# Side-chain swaps in a minibinder against a Bradyrhizobium homeodomain-like protein

A helical surface of alanine, glycine, leucine and tyrosine, bordered by charged residues and a polar loop, asks a binder to bury nonpolar atoms while keeping nearby polar groups satisfied. The target here, a homeodomain-like domain-containing protein from Bradyrhizobium, presented such a site.

Target sequence: MNVQRPQQVETLLDEVEAITADILARPECVDADIDGVAAWASETCHELRQTLAQGDAAAAAYIGYRLGERLGALRELGEMARRAALYKSPTDKAHERDAERRKAYWTEIDRGFSDAKAVKRAAEKLKISAKSIRRAILGH

Starting binder: MTRDELFDFLSEFSGKSKEEVKDLIDRMKNFMDFGFDPSSPELTVEQVAALAIFYGEVEELDEASN

Modelled complex:
């Protein structure tokens, strides 16, 4: 029989925030109110950290209990979003990659750089070739 | 906050008797070491939060299996 130590509270709160980020990144893959989940997660983490800093044991117990009741559901939603990201089709991944490259280019154009400089700066920012940027913006 | 006081709160929060709360936590001690100092009944605020989170998590699973 293996005895385990509980996860540290701060590490658990970091996990909650990471799961929330995963859900927000793939909202179409989660059957939930993602805005409500994000608001709940942010408020709960803030409140619990506040009770720990204040030494307010009664409040920490209450907020901790409420978090615990919902933690399983949150982890399940995060797993759903994470699995969807892992099994994206090659076409979907290529589309998302090209969209990111186009966004980087237009960000530099919006800053006032010429086409050539915007391509170069986007390539440097994303750590890819200028040719990769030009391919992504071609026909767009 | 003492362990006994925390069990009172968990009983109130969950609507279960204190005996039921204690029984659930005792069963879970087979898998978890909560780091209680046997020379002191007082819990740190972090220990209070950790046990409350764990209890809520386990109680939710127990309710789902009934």

All structures and binding outcomes below came from computational prediction, and none was measured.

The 66-residue binder initially laid its third helix along target Ala57 to Glu69, supported by its first helix, while a loop met target Gln4 and Pro6. Each candidate was built from and compared with the current lead, the best design up to that point.

## Tyrosine 55 to phenylalanine

This swap left predicted affinity essentially unchanged. Either ring rested against target Tyr65 from the binder's third helix, suggesting that the hydroxyl was dispensable. Binder Glu60 gained contacts without evident benefit, and the starting design was retained.

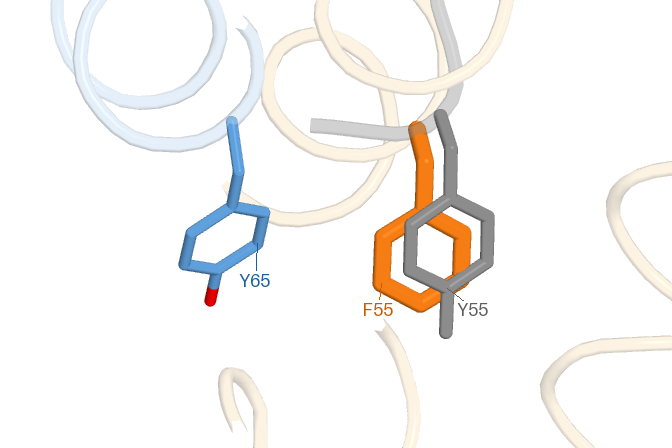
Tyrosine 55 to phenylalanine beside target Tyr65, with the old side chain gray, the new one orange and the target blue. Each close-up shows one of several predicted models, with close polar atoms joined by dashes; the description keeps to bonds found in a majority of the models.

## Glycine 35 to glutamine, valine 45 to methionine, alanine 52 to leucine, glutamate 57 to histidine

Together these swaps decreased predicted affinity sharply, and no reliable binding arrangement emerged. In the lead, binder Val45 touched target Leu52, Gly55 and Ala57, binder Ala52 lay against target Ala61, Gly64 and Tyr65, and binder Glu57 formed a salt bridge with target Arg75. Crowding and loss of that charge pair were both plausible causes.

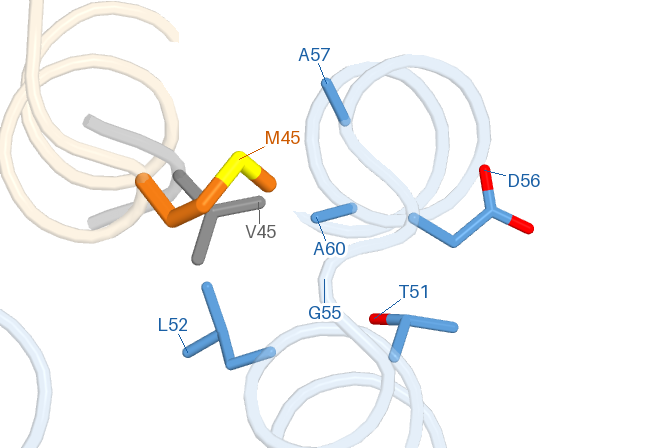
Valine 45 to methionine near target Leu52, Gly55 and Ala57.

## Leucine 6 to glutamine, phenylalanine 13 to asparagine, aspartate 33 to lysine, alanine 52 to tyrosine

A large decrease in predicted affinity followed. Binder Phe13, in the first helix, had covered target Ala61, Tyr62 and Tyr65, whereas asparagine held no lasting contact. Binder Tyr52 still reached target Ala61 and Tyr65 but lost Gly64, and the binder shifted, perhaps because the ring held the helices apart.

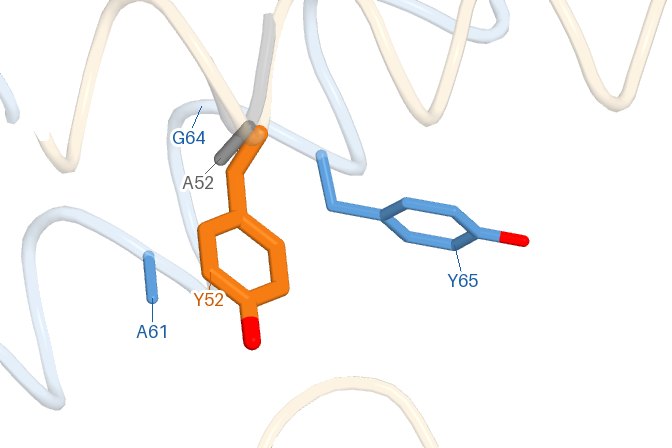
Alanine 52 to tyrosine against target Ala61, Gly64 and Tyr65.

## Asparagine 66 to glutamine

Predicted affinity stayed about level, and the swap was not kept. Neither amide engaged the target consistently from the binder's C-terminus.

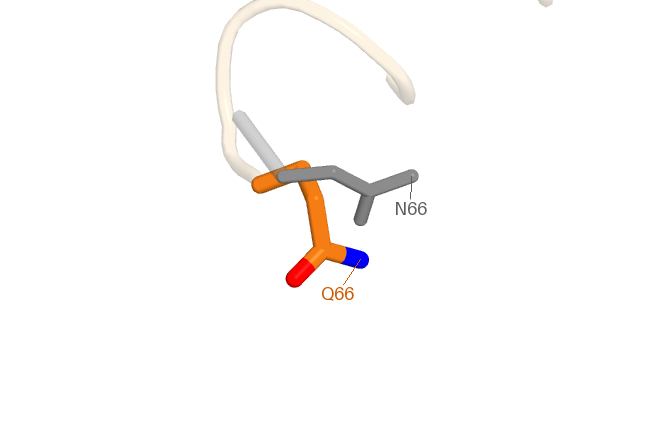
Asparagine 66 to glutamine, with no target residue near enough to draw.

## Phenylalanine 9 to isoleucine, phenylalanine 13 to methionine, valine 45 to isoleucine, alanine 50 to phenylalanine

This candidate's predicted affinity decreased. Binder Ile9 and Ile45 touched more of the target than their predecessors, and binder Phe50 reached target Gln8, Val9 and Leu12. However, binder Met13 lacked the old ring's contact with target Ala61, and binder Val48 left target Ala57. Broader contact apparently did not mean a better fit.

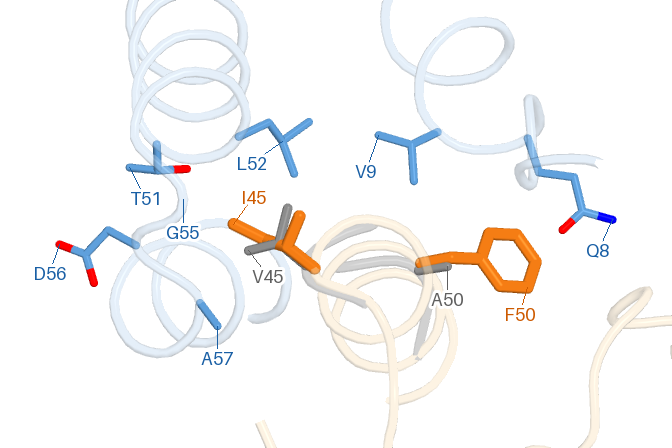
Valine 45 to isoleucine and alanine 50 to phenylalanine, with target Gln8, Val9, Leu52 and Ala57.

## Isoleucine 25 to valine

Predicted affinity increased, making this candidate the current lead. Neither residue, in the binder's second helix, maintained contact with the target. Elsewhere, binder Asn30 gained a hydrogen bond to the backbone of target Gln4 and joined binder Phe54 against target Arg5, while binder Ser14 left target Tyr65. Removing one carbon may have adjusted the binder's internal packing and thus its approach to the target's N-terminal loop.

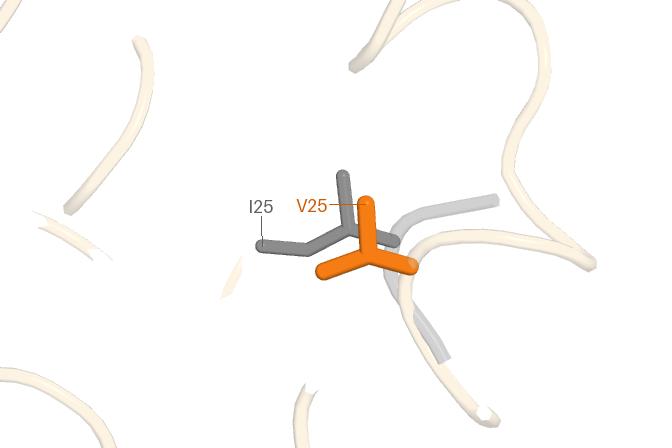
Isoleucine 25 to valine, with no target residue within drawing range.

## Valine 45 to leucine, isoleucine 53 to arginine, phenylalanine 54 to tyrosine, glutamate 60 to arginine

These swaps produced a steep decrease in predicted affinity and left the binder's placement uncertain. Binder Ile53 had occupied a nonpolar patch formed by target Leu12, Gly64 and Leu67. Burying arginine's charge there would probably be costly, although its effect was not isolated.

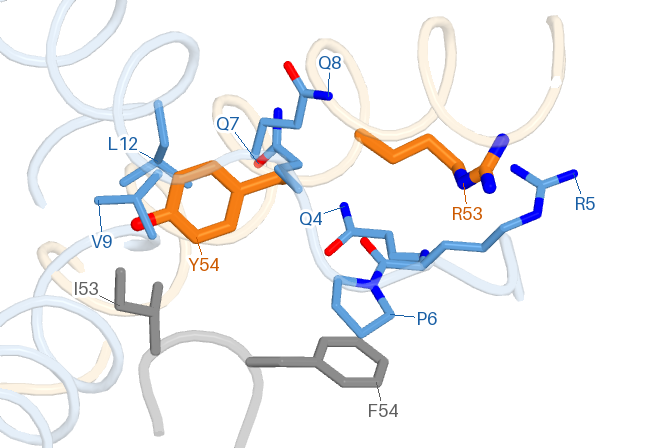
Phenylalanine 54 to tyrosine and isoleucine 53 to arginine, overlaid on the earlier pose near target Arg5, Pro6 and Leu12.

## Alanine 49 to phenylalanine, alanine 50 to tryptophan, alanine 52 to serine, phenylalanine 54 to arginine

Predicted affinity decreased with this set of third-helix swaps. Both new rings found nonpolar partners, including target Leu12. Yet binder Ser52 lost target Tyr65, binder Arg54 gave up the packing on target Arg5 and Pro6, and binder Asn30 and Phe34 also lost contacts with that loop. These losses may have outweighed the added burial.

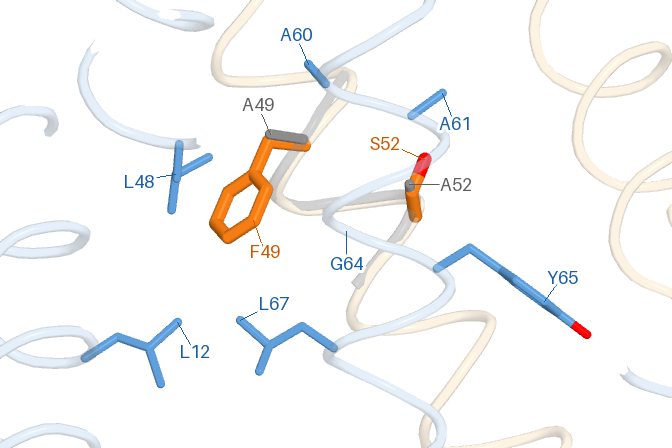
Alanine 49 to phenylalanine and alanine 52 to serine near target Leu12, Gly64 and Tyr65, with the old binder overlaid on the new pose.

## Alanine 50 to histidine

This swap alone decreased predicted affinity. Binder Ala50 had only grazed target Pro6, Gln7 and Val9, whereas histidine pressed against target Gln8 and Val9 and hydrogen-bonded to the former. Binder Asn30 and Phe34 again lost their hold on target Gln4 to Pro6, suggesting that bulk here disturbed the neighbouring loop contacts.

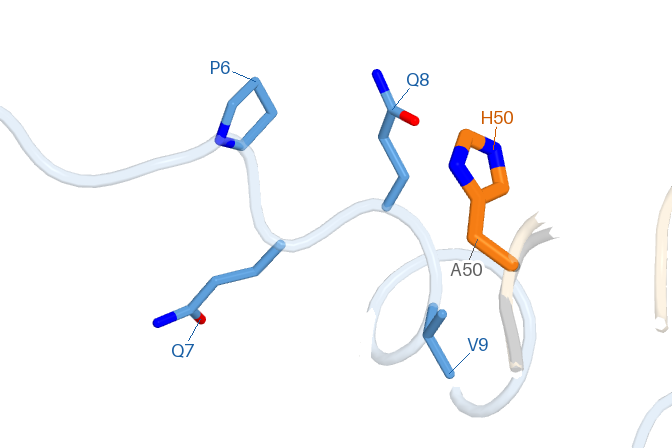
Alanine 50 to histidine beside target Pro6 through Val9.

## Asparagine 30 to glutamate, glutamate 60 to serine, serine 65 to alanine, asparagine 66 to glutamine

The combination increased predicted affinity, and all four swaps joined Val25 in the current lead. Binder Glu60 had sat close to target Glu69; serine removed that likely repulsion and hydrogen-bonded to the same residue's backbone. Binder Glu30 lost the bond to target Gln4 but stayed against the positively charged Arg5.

Binder Ala65 remained unengaged, while binder Glu63 gained a salt bridge with target Arg134 and the backbone of binder Gln66 bonded to target Lys131. No single swap could be credited, and Gln66 alone had earlier been neutral.

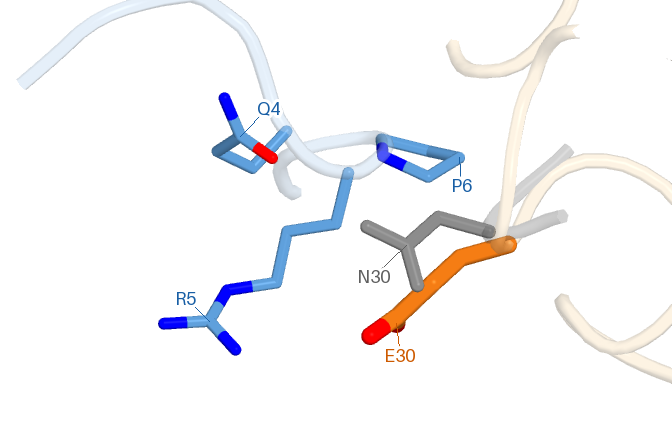
Asparagine 30 to glutamate near target Gln4, Arg5 and Pro6, with the old binder overlaid on the new pose.

## Leucine 6 to methionine, glutamate 30 to arginine, valine 45 to glutamine, valine 58 to alanine

Against the new lead, predicted affinity decreased greatly. The binder moved, and its Arg30 scarcely reached target Arg5, consistent with repulsion between like charges. Nonpolar packing also suffered, as binder Gln45 lost target Leu52 and binder Ala58 lost target Val3.

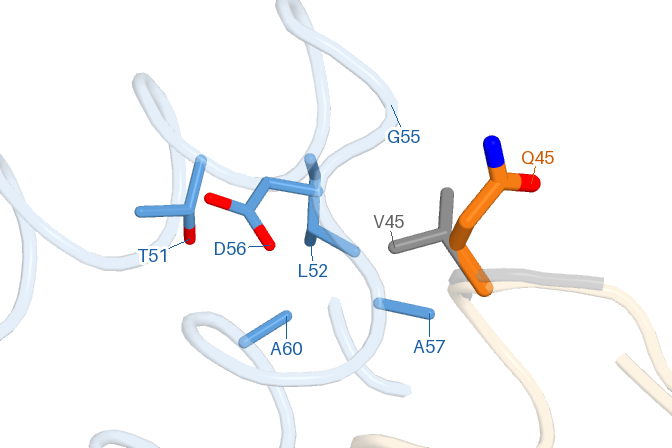
Valine 45 to glutamine near target Leu52 and Gly55.

## Serine 14 to leucine, glutamate 30 to aspartate, alanine 49 to proline, serine 60 to valine

The result was a large decrease in predicted affinity, with no dependable model of the complex. Proline lacks a backbone amide hydrogen and may have disrupted the binder's third helix. Valine also lacked the hydroxyl that binder Ser60 could offer target Glu69.

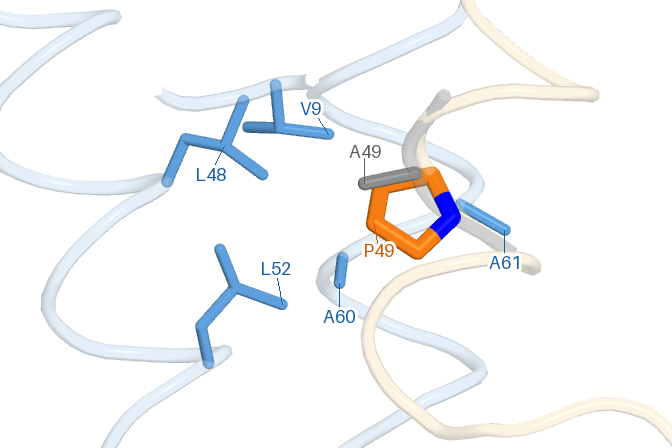
Alanine 49 to proline among target Val9, Leu48, Leu52 and Ala60.

## Alanine 52 to phenylalanine, phenylalanine 54 to isoleucine, glycine 56 to lysine, alanine 64 to glutamine

Predicted affinity decreased markedly. The binder was displaced, and its Phe52 lost target Gly64, as tyrosine had. Binder Phe54 had spanned target Val3 to Pro6, but isoleucine reached only Pro6. Binder Lys56 pressed on target Tyr65, Gly68 and Glu69, possibly adding to the crowding.

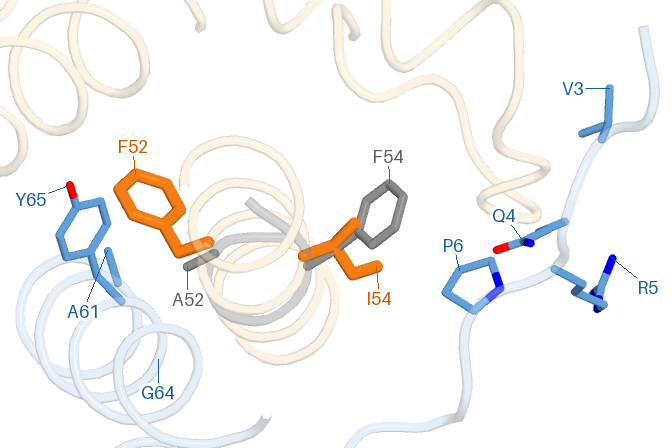
Alanine 52 to phenylalanine and phenylalanine 54 to isoleucine, with target Val3 through Pro6, Gly64 and Tyr65.

## Valine 25 to isoleucine, glutamate 30 to aspartate, valine 45 to leucine, serine 60 to glutamate

This partial reversion decreased predicted affinity substantially. Binder Glu60 again faced the like charge of target Glu69, and the shorter binder Asp30 left target Arg5. Binder Leu45 gained target Ala57 as binder Val48 lost it. Restored Ile25 made no steady contact, so any contribution was presumably indirect.

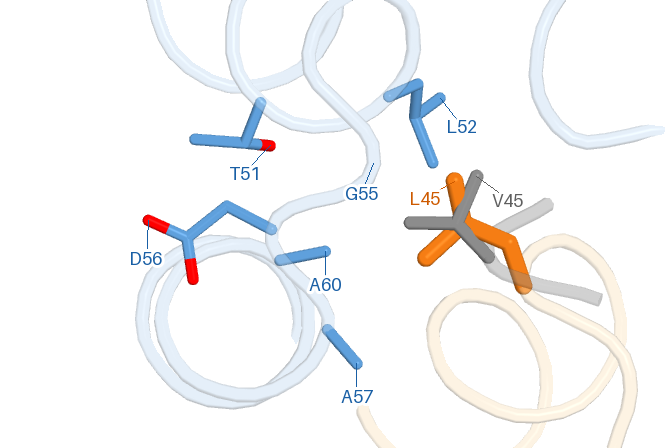
Valine 45 to leucine beside target Leu52, Gly55 and Ala57.

## Glycine 56 to leucine

One swap sufficed for a large decrease in predicted affinity. Binder Gly56 had skimmed target Tyr65, Gly68 and Glu69. Leucine packed against target Tyr65 and Glu69, but the binder shifted, separating its Glu30, Leu51 and Ile53 from target Arg5, Pro6 and Leu67, respectively. The lead's arrangement probably had no room for this side chain.

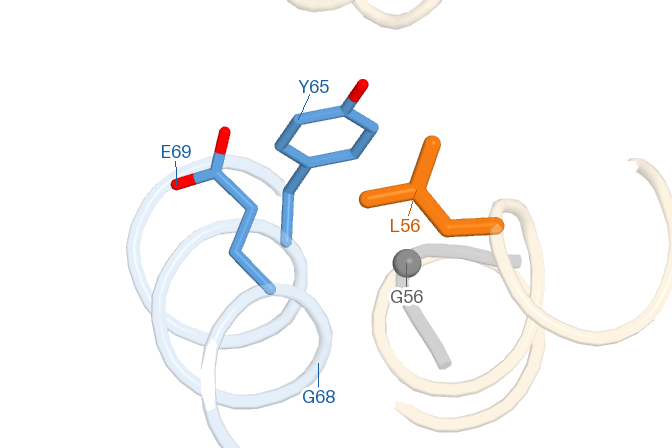
Glycine 56 to leucine against target Tyr65, Gly68 and Glu69.

## Phenylalanine 13 to glutamine, phenylalanine 54 to tryptophan, tyrosine 55 to methionine, glutamate 57 to glycine

Predicted affinity fell far below that of the current lead. Binder Gln13 hydrogen-bonded to target Arg66 but surrendered target Ala61 and Tyr62, and binder Trp54 found no stable partner. Binder Met55 still met target Tyr65. Binder Gly57 kept the backbone bond to target Gly68 but lost the salt bridge to Arg75. Any of these losses could have contributed.

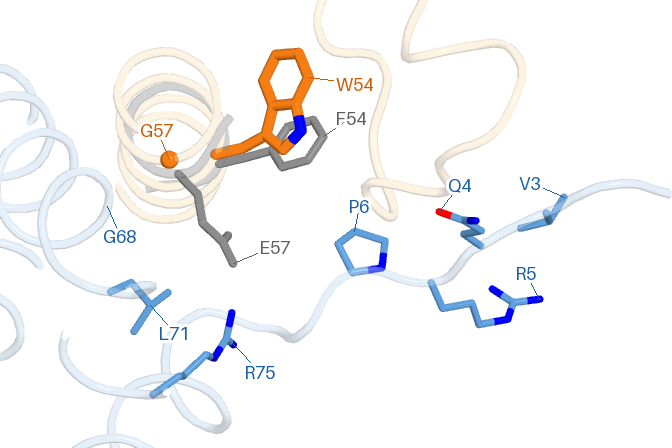
Glutamate 57 to glycine and phenylalanine 54 to tryptophan, with target Val3 through Pro6, Gly68 and Arg75.

## The resulting design and the target's preferences

The best design carried isoleucine 25 to valine, asparagine 30 to glutamate, glutamate 60 to serine, serine 65 to alanine and asparagine 66 to glutamine. Its predicted affinity was far above the starting binder's, and its interface was modelled with confidence.

Final sequence: MTRDELFDFLSEFSGKSKEEVKDLVDRMKEFMDFGFDPSSPELTVEQVAALAIFYGEVESLDEAAQ

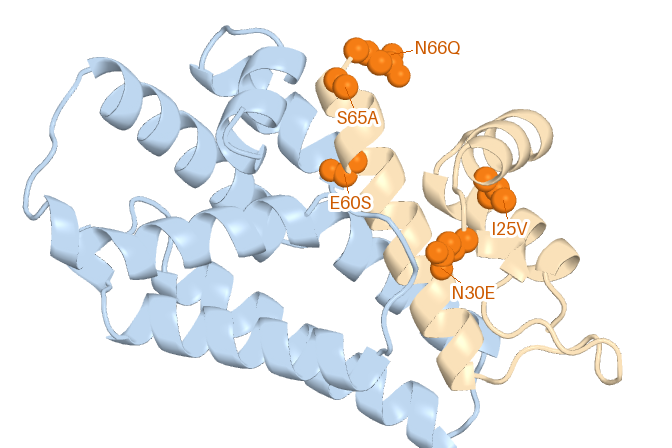
The final complex, with the target pale blue, the binder pale orange and the changed side chains as orange spheres.

The predictions favored small binder residues where the third helix approached the target. Single swaps supported this for Ala50 and Gly56, while Ala49 and Ala52 were supported only by combined swaps. Around them, the preferred binder kept nonpolar side chains: Phe13 on target Tyr62 and Tyr65, Val45 on target Leu52, Ile53 on target Leu12 and Leu67, and Phe54 on the target's N-terminal loop. These too were changed only in combinations. Either tyrosine or phenylalanine served at binder position 55.

At the edges, the predictions favored binder Glu57 near target Arg75, binder Glu30 near target Arg5 and neutral binder Ser60 beside target Glu69, with binder Val25 behind the interface. They disfavored added bulk between the helices, proline within the third helix, polar replacements for packing residues and like charges facing each other.